Student: How does the starting antibody Fv sit on its target, a DinB family protein from Flavobacterium?

Target: MHTLASQLIAEITAFERQFHEGHISGFEVKSGESIWSKKEILGHLIDSARYNLERFTEIQYAENPYTVRQYNQDKQVKANQYQQRESSELLLLWSALNRQIAFIMQCQTTETLALPLLLPDGTTSDLRFLMTDYIHHIQHHLIEIRK

Starting design: VH: QVQLQESGAELVRPGASVKLSCKASGYTYTDSAMNWVKQRPGQGLEWIGNIRLYYIRINYNQKFKDKATLTVDKSSNTAYIQLSSPTSEDSAVYYCTRNADGIQYWGQGTTLTVSA VL: DIQLTQSPALMSASPGEKVTMTCSASSSVAVIYWYQQKPRSSPKPWIYLTSNLASGVPARFSGSGSGTSYSLTISSMEAEDAATYYCQQNLVDGATFGGGTKLELK

Predicted starting complex, target first:
Amino acid sequence: MHTLASQLIAEITAFERQFHEGHISGFEVKSGESIWSKKEILGHLIDSARYNLERFTEIQYAENPYTVRQYNQDKQVKANQYQQRESSELLLLWSALNRQIAFIMQCQTTETLALPLLLPDGTTSDLRFLMTDYIHHIQHHLIEIRK
Amino acid sequence: QVQLQESGAELVRPGASVKLSCKASGYTYTDSAMNWVKQRPGQGLEWIGNIRLYYIRINYNQKFKDKATLTVDKSSNTAYIQLSSPTSEDSAVYYCTRNADGIQYWGQGTTLTVSA
Amino acid sequence: DIQLTQSPALMSASPGEKVTMTCSASSSVAVIYWYQQKPRSSPKPWIYLTSNLASGVPARFSGSGSGTSYSLTISSMEAEDAATYYCQQNLVDGATFGGGTKLELK
Repeated sequence: MHTLASQLIAEITAFERQFHEGHISGFEVKSGESIWSKKEILGHLIDSARYNLERFTEIQYAENPYTVRQYNQDKQVKANQYQQRESSELLLLWSALNRQIAFIMQCQTTETLALPLLLPDGTTSDLRFLMTDYIHHIQHHLIEIRK
Repeated sequence: QVQLQESGAELVRPGASVKLSCKASGYTYTDSAMNWVKQRPGQGLEWIGNIRLYYIRINYNQKFKDKATLTVDKSSNTAYIQLSSPTSEDSAVYYCTRNADGIQYWGQGTTLTVSA
Repeated sequence: DIQLTQSPALMSASPGEKVTMTCSASSSVAVIYWYQQKPRSSPKPWIYLTSNLASGVPARFSGSGSGTSYSLTISSMEAEDAATYYCQQNLVDGATFGGGTKLELK
């Protein structure tokens, strides 16, 4: 788990640097009403951080197995108005949420990582998978932003 | 309504690579996975692996990780399984399946025969 | 890998009899799924999340269990219930099926 937390911190730090150095082209460009801008993709990553921080904490005291509830990504991005927000404020929020997630990851034990859960489609898994998948989800979207 | 349409029966020589397909319809591709299941004649069910469509993530049964390669074409909503170096032990029905709301939907199955 | 052992491998029942078959897991699982398969047909979803009947499944079927011990029960055998039943644990990165219980009409 320390490896995943270190990997997440590295992802945060690298993206902060790229953003501040102006290496992300077309960050605010919106190609169509139904297509997320890169800024809105960062907003989606904020939503993902909020929901997963709650999941990673709730599983530790919820009844087994913990049920992971799906959320509506498009409605969340639309309701939060990310395209209208100051980009530096979004970066700060995303970074802060993920630093707390990294700390929670460092706090896990072999026993807590094995806590069982149900995914939205009805398949089963554990906290280790959910935390690993969270980092892969970030990596997937950061690739889209960097294009 | 979820529907899974698999490719037709295949007859191949030992060692000739083969690729089976499963086209999904009645939904948009989402974050649920497409699974592949093997059943030899008169025998039980074996899970081969799955591939997640939202962002590509592949899980294999360790028994099959040197035999099967899973891919998808998102534009056609089609999943594929490629079997390397087939032997008579690979002769089976191959099912694709997909979970939605706790229920697993099954394709009709594709019969693969590897001739001696 | 979580191994699922189904018992019995083969059984028969007369119309009206109560039928119970079991699925034992090598380690604790959260839920179990059941499938019915008839000859020359694909498996059909039968019971999901341990105890919920799939659409079109007769009310005489039930599922129960927890941990490592699960069962499928038919309260009163009907001729159409003759089939092979498979249990499954559905880990996202390592699903497994039981070996099956073949149920025959006596």

Tutor: All structures and binding effects here are inferred by computation, not observed. Binder residues are marked VH or VL and numbered sequentially along each chain; unmarked residues are the target's.

VL Asn90 and VL Val92 pair backbones with Thr124 on a target strand, and VH Gly102 does likewise with Asp121 in a loop. On a helix, Asp133 forms a salt bridge with VH Arg52 and a hydrogen bond with VH Tyr55.

Student: VL Ala30 touches Pro65, and VL Leu91 touches Thr124. What do VL Ala30→Leu and Leu91→Thr do?

Tutor: They are predicted to be tolerated, with no clear gain, so the starting design stays. The new leucine reaches Pro116 and Thr124, but the threonine only grazes the strand and VH Gly102 loses its backbone bond, perhaps offsetting that.

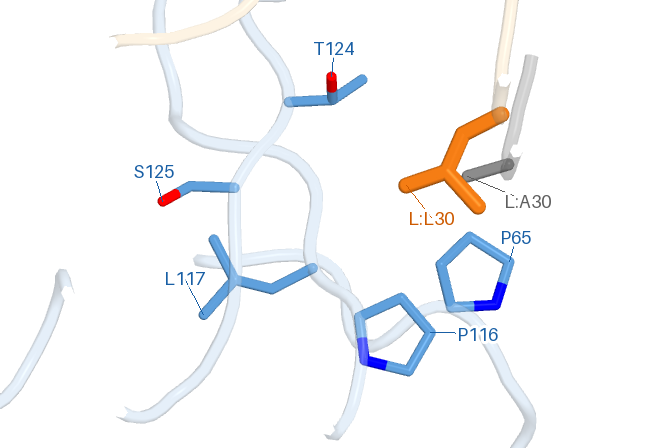
VL Ala30→Leu near Pro65, Pro116 and Thr124, with the old side chain gray, the new orange and target residues blue. In every panel, a dashed line is a polar contact in that particular model; the text goes by what most predictions agree on, which may be fewer bonds.

Student: Suppose VL Ala30→Leu comes with VL Asn90→His, beside Thr123, and VH Tyr29→Phe and Asp31→Ser, both out of contact?

Tutor: Predicted binding is stronger, making this the best design so far. The leucine spans Pro65, Pro116, Leu117 and Thr124, while histidine preserves the strand pairing. Covering that largely nonpolar patch may help, though no substitution is isolated.

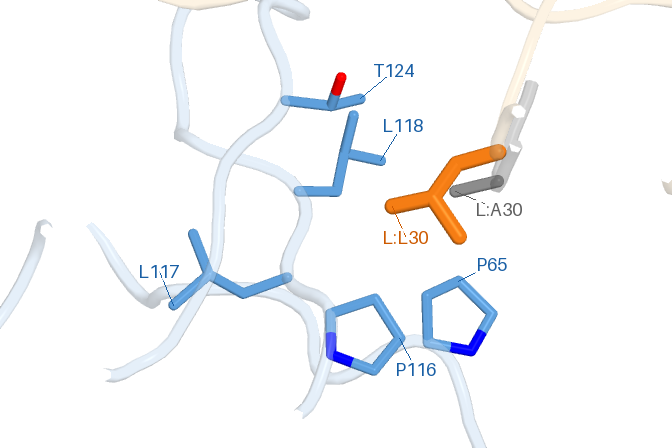
VL Ala30→Leu beside Pro65, Pro116, Leu117 and Thr124.

Student: Next come VH Arg52→Asn and Gly102→Ser, with VL His90→Leu and Val92→Ser. The arginine pairs with Asp133, the others make backbone bonds, and the valine also touches Leu119, Ser125 and Phe129.

Tutor: This mutant ranks lower. The backbone bonds survive, so the likelier costs are the lost salt bridge and the valine's nonpolar packing.

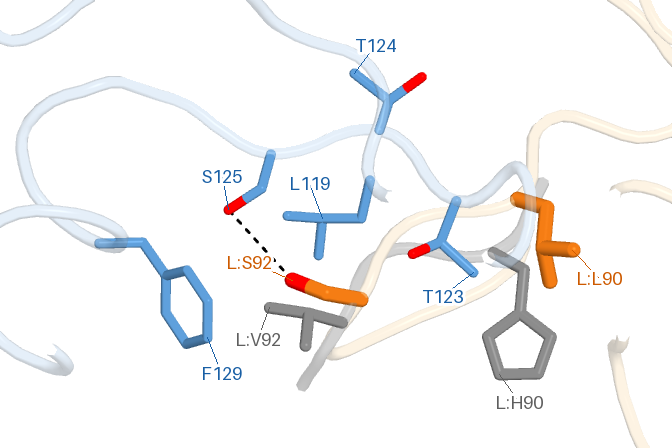
VL Val92→Ser and His90→Leu near Leu119, Thr123, Thr124 and Phe129.

Student: What about VH Ala33→Tyr and VL Leu91→Thr? The alanine has no lasting contact, and the leucine now just brushes the strand.

Tutor: Computed binding goes down. Neither newcomer makes much contact, and packing is lost elsewhere, including VL Val92 against Leu119, which may be why.

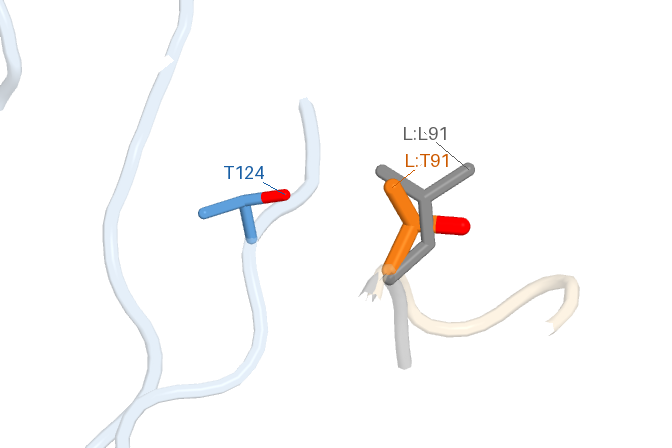
VL Leu91→Thr beside Thr124.

Student: And those two plus VH Phe29→Tyr, away from the target, and VL Tyr33→Asn, where tyrosine bonds to Gly122's backbone?

Tutor: That combination is predicted to be advantageous and becomes the best design so far. VH Tyr29 meets Gln70, while VL Asn33 gives up the Gly122 bond. Since the other pair alone ranks lower, one or both additions seem responsible.

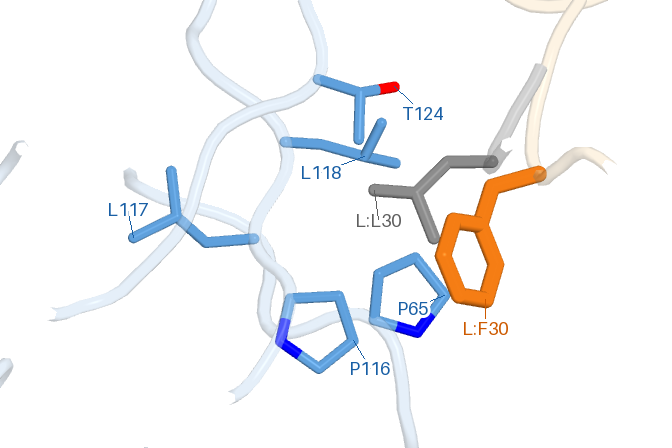
VL Leu30→Phe near Pro65, Pro116, Leu117 and Thr124.

Student: Before moving on, what of the mutant just preceding that one, from the same parent? It has VH Tyr55→Phe, at Asp133 and the helix histidines, with VL Leu30→Phe on the proline patch, Tyr33→Lys at Gly122 and Leu91→Ile by the strand.

Tutor: It ranks far below that parent and has no reliable pose, so contacts cannot explain the drop. The set carried forward is VH Phe29→Tyr and Ala33→Tyr with VL Tyr33→Asn and Leu91→Thr.

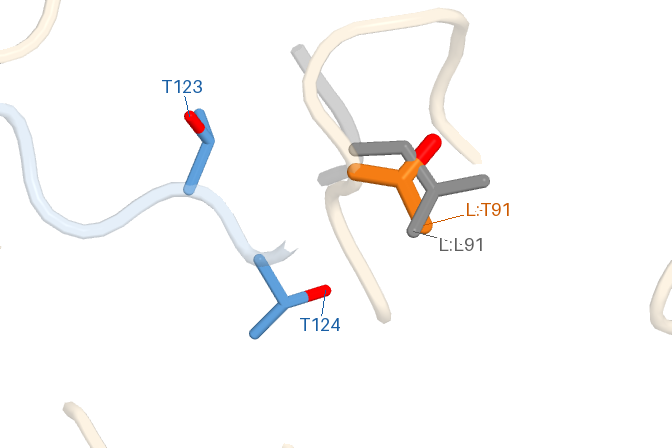
VL Leu91→Thr beside Thr123 and Thr124.

Student: VH Asn99 rests against Asp121, and VL Val92 against Leu119, Ser125 and Phe129. How do VH Asn99→Asp and VL Val92→Tyr fare?

Tutor: Predicted binding is far weaker. The aspartate puts negative charge beside Asp121, probably repelling it, and the tyrosine misses Leu119.

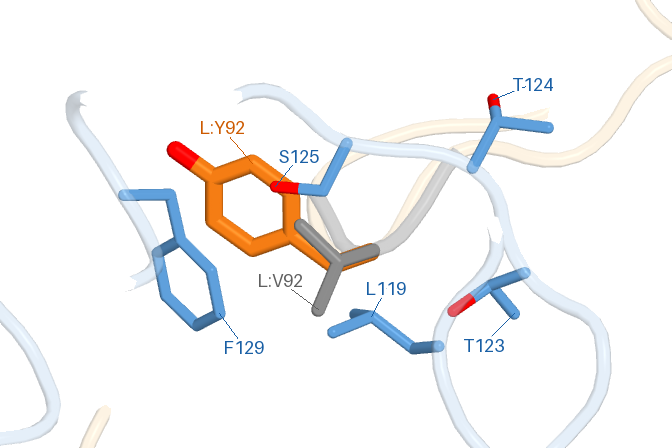
VL Val92→Tyr near Leu119, Ser125 and Phe129.

Student: What of VH Tyr29→Arg and Arg57→Gly, which replace residues touching Gln70 and Phe129, respectively?

Tutor: The mutant is less likely to bind, by the model. VH Arg29 gains a salt bridge to Asp74, apparently too little to repay the lost packing.

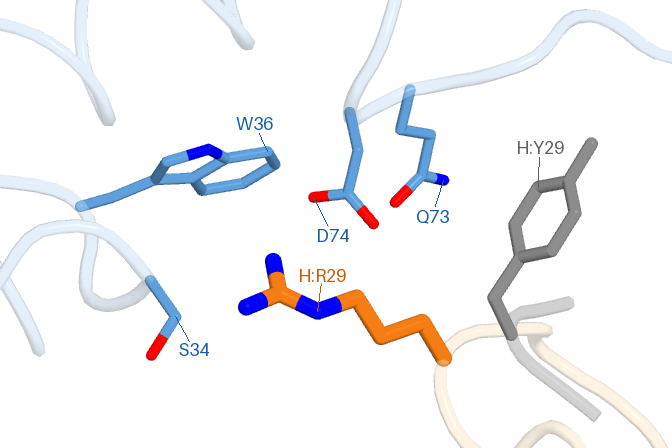
VH Tyr29→Arg near Trp36, Gln73 and Asp74, with the old binder overlaid on the new pose.

Student: Consider VH Thr30→His, Ser32→Tyr and Asp101→Leu, with VL Leu30→His. Only the last site has firm contacts, with Pro116 and Thr124.

Tutor: Computed binding goes down sharply. VL His30 retains only Pro116, and VL Val92 leaves Leu119. Polar histidine may suit this patch poorly, while the VH substitutions add almost no contact.

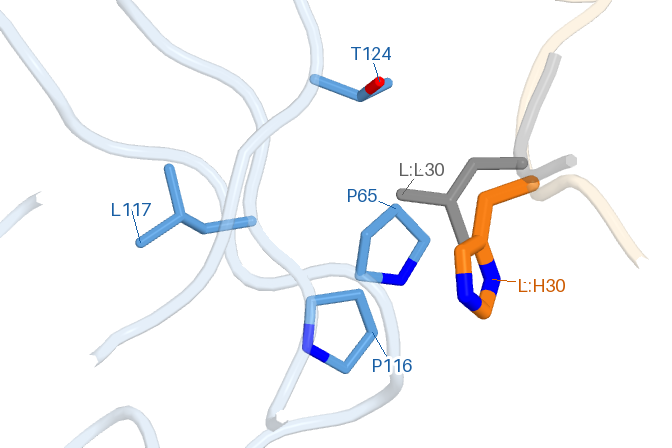
VL Leu30→His near Pro65, Pro116 and Thr124.

Student: And VH Met34→Phe, off the interface, with VL His90→Gln, against Thr123 and Thr124?

Tutor: This ranks higher and is now the best design so far. Glutamine keeps those contacts and adds a hydrogen bond from its backbone to Thr124. That may secure the strand, though the phenylalanine could contribute indirectly.

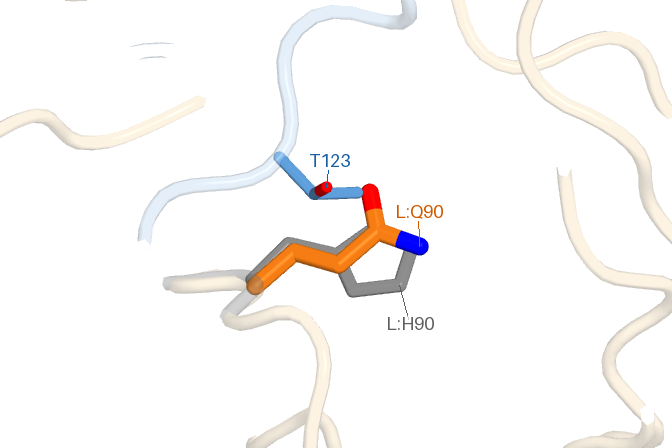
VL His90→Gln beside Thr123.

Student: What follows from VH Arg52→Phe and Asp101→Gly with VL Gln90→Trp and Val92→Ile? These involve the Asp133 bridge, a glancing loop contact and both strand-pairing residues.

Tutor: They are predicted to be very damaging. No dependable pose emerges, so lost charge pairing and crowding at the strand are only guesses.

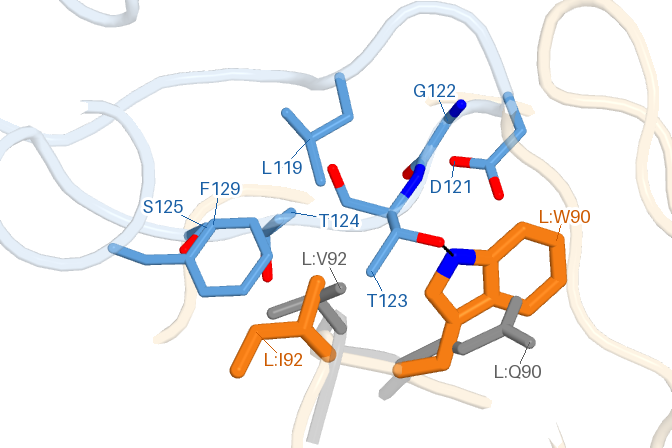
VL Val92→Ile and Gln90→Trp near Leu119, Thr123, Thr124 and Phe129.

Student: Take VH Tyr29→Ile, now grazing Gln70, VH Arg52→Asn and Tyr55→Phe, both at Asp133, and VL Gln90→Arg on the strand.

Tutor: That ranks far lower. VL Arg90 adds a bond to Asp121's backbone, but none of the new VH residues holds the target. Releasing the helix is the likely cost.

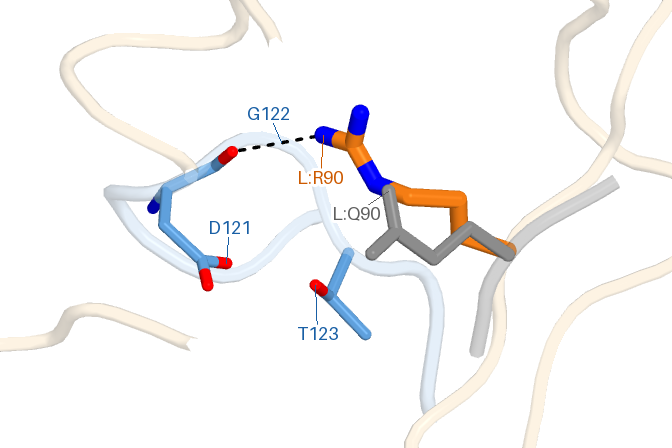
VL Gln90→Arg near Asp121, Gly122 and Thr123.

Student: What if Asp133's partners change by VH Arg52→Lys and Tyr55→Lys, alongside VH Tyr33→Phe, skimming Asp121 and Phe129, and VL Leu30→Val on the proline patch?

Tutor: Predicted binding is much weaker. Valine keeps the patch and phenylalanine meets Asp121 and Thr123, but neither lysine engages. Positive charge alone seems insufficient at Asp133.

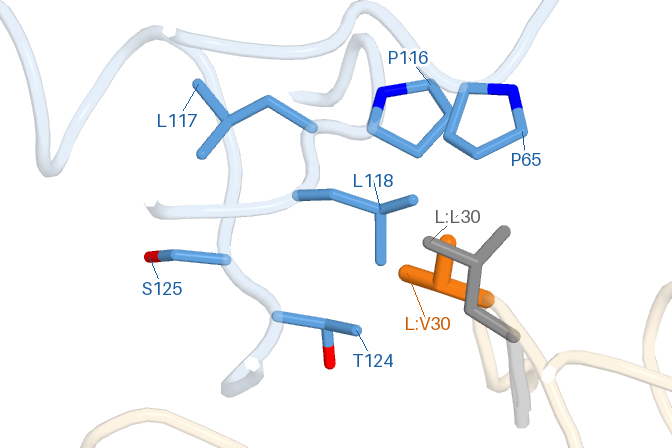
VL Leu30→Val near Pro65, Pro116 and Thr124.

Student: How about VH Ser32→Leu, currently out of contact, and VH Tyr55→His, where tyrosine touches Asp133, His136, His137 and His140?

Tutor: Computed binding goes down. Histidine keeps only His137 and His140, probably being too short to replace the hydroxyl's bond to Asp133.

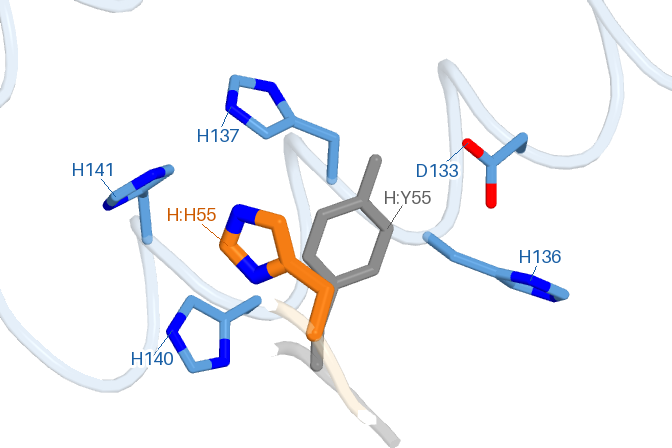
VH Tyr55→His near Asp133, His136, His137 and His140.

Student: Then VH Tyr27→Gln, Tyr33→Arg, Arg52→Tyr and Asp101→Asn? Of the old residues, only the arginine has a firm partner, Asp133.

Tutor: By the model, this is far less likely to bind. VH Arg33 forms a salt bridge with Asp121, which apparently cannot make up for losing the Asp133 bridge and VH Gly102's backbone bond.

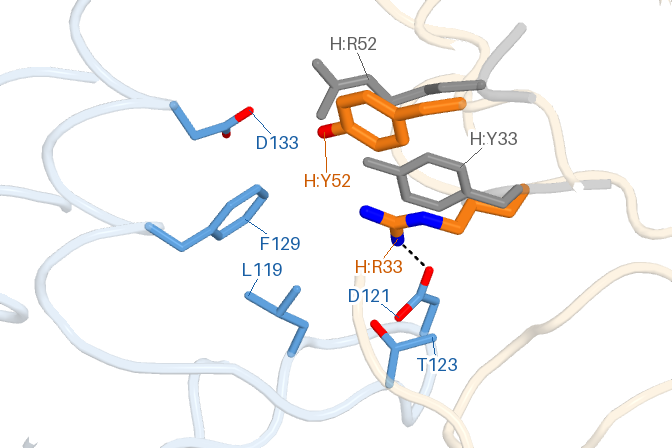
VH Tyr33→Arg and Arg52→Tyr near Asp121, Phe129 and Asp133.

Student: VH Asn99 bonds to Asp121's backbone, and VL Leu49 lies against Leu118 and Gly122. What about VH Asn99→Asp with VL Leu49→Val?

Tutor: The pair is predicted to be strongly damaging. Like charges meet again at Asp121, and the shorter valine hardly reaches Leu118. Both plausibly contribute.

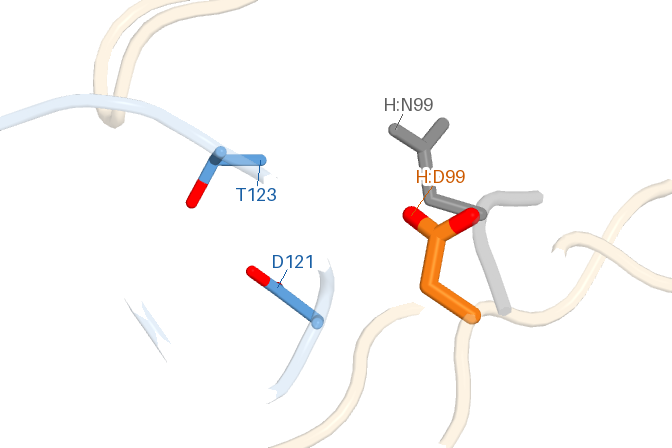
VH Asn99→Asp beside Asp121 and Thr123.

Student: And VH Tyr29→Pro and Ser32→Ile, at sites with little or no contact, plus VH Arg52→Ser and Asn99→Trp, at Asp133 and Asp121?

Tutor: It ranks much lower. The pose moves, and Asp133 loses both its salt bridge and its bond to VH Tyr55. The missing arginine or the bulky tryptophan could be responsible.

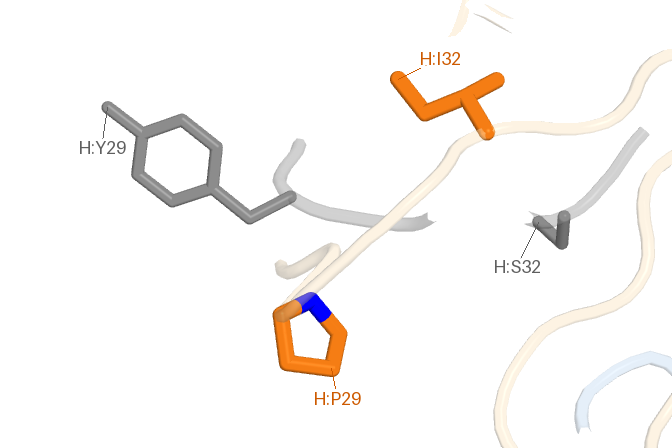
VH Tyr29→Pro and Ser32→Ile, with the old binder overlaid on the new pose.

Student: Which design is best overall?

Tutor: The one carrying VH Asp31→Ser, Ala33→Tyr and Met34→Phe, with VL Ala30→Leu, Tyr33→Asn, Asn90→Gln and Leu91→Thr. Its predicted binding is far stronger than the starting design's, and its interface is modelled with confidence.

Final design: VH: QVQLQESGAELVRPGASVKLSCKASGYTYTSSYFNWVKQRPGQGLEWIGNIRLYYIRINYNQKFKDKATLTVDKSSNTAYIQLSSPTSEDSAVYYCTRNADGIQYWGQGTTLTVSA VL: DIQLTQSPALMSASPGEKVTMTCSASSSVLVINWYQQKPRSSPKPWIYLTSNLASGVPARFSGSGSGTSYSLTISSMEAEDAATYYCQQQTVDGATFGGGTKLELK

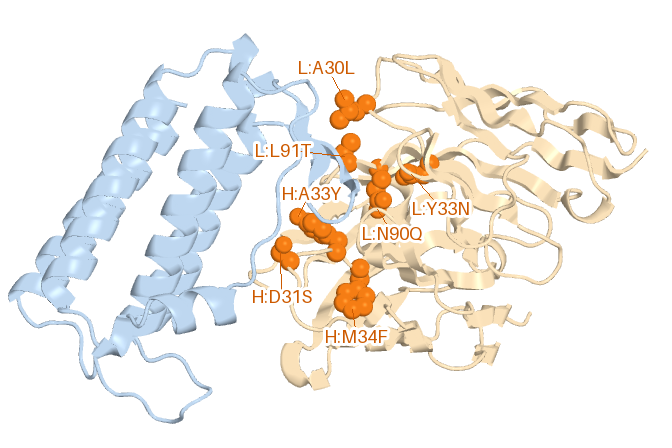
The final complex, with the target pale blue, the binder pale orange and side chains differing from the start as orange spheres.

Student: So what does this target want from a binder?

Tutor: At the helix, the predictions favor VH Arg52 and VH Tyr55 bonding to Asp133, with the tyrosine ring against the histidines and VH Arg57 against Phe129. At Asp121 they favor neutral, polar VH Asn99 and a backbone bond from VH Gly102. Along the strands, they favor VL Gln90 and VL Val92 pairing with Thr124, plus aliphatic packing: VL Leu30 on the prolines, VL Leu49 on Leu118, and VL Val92 on Leu119 and Phe129.

Because substitutions come in groups, individual roles remain inferences. Still, the predictions argue against placing negative charge beside Asp121, making those aliphatic residues polar, or trading either partner of Asp133 for contacts elsewhere.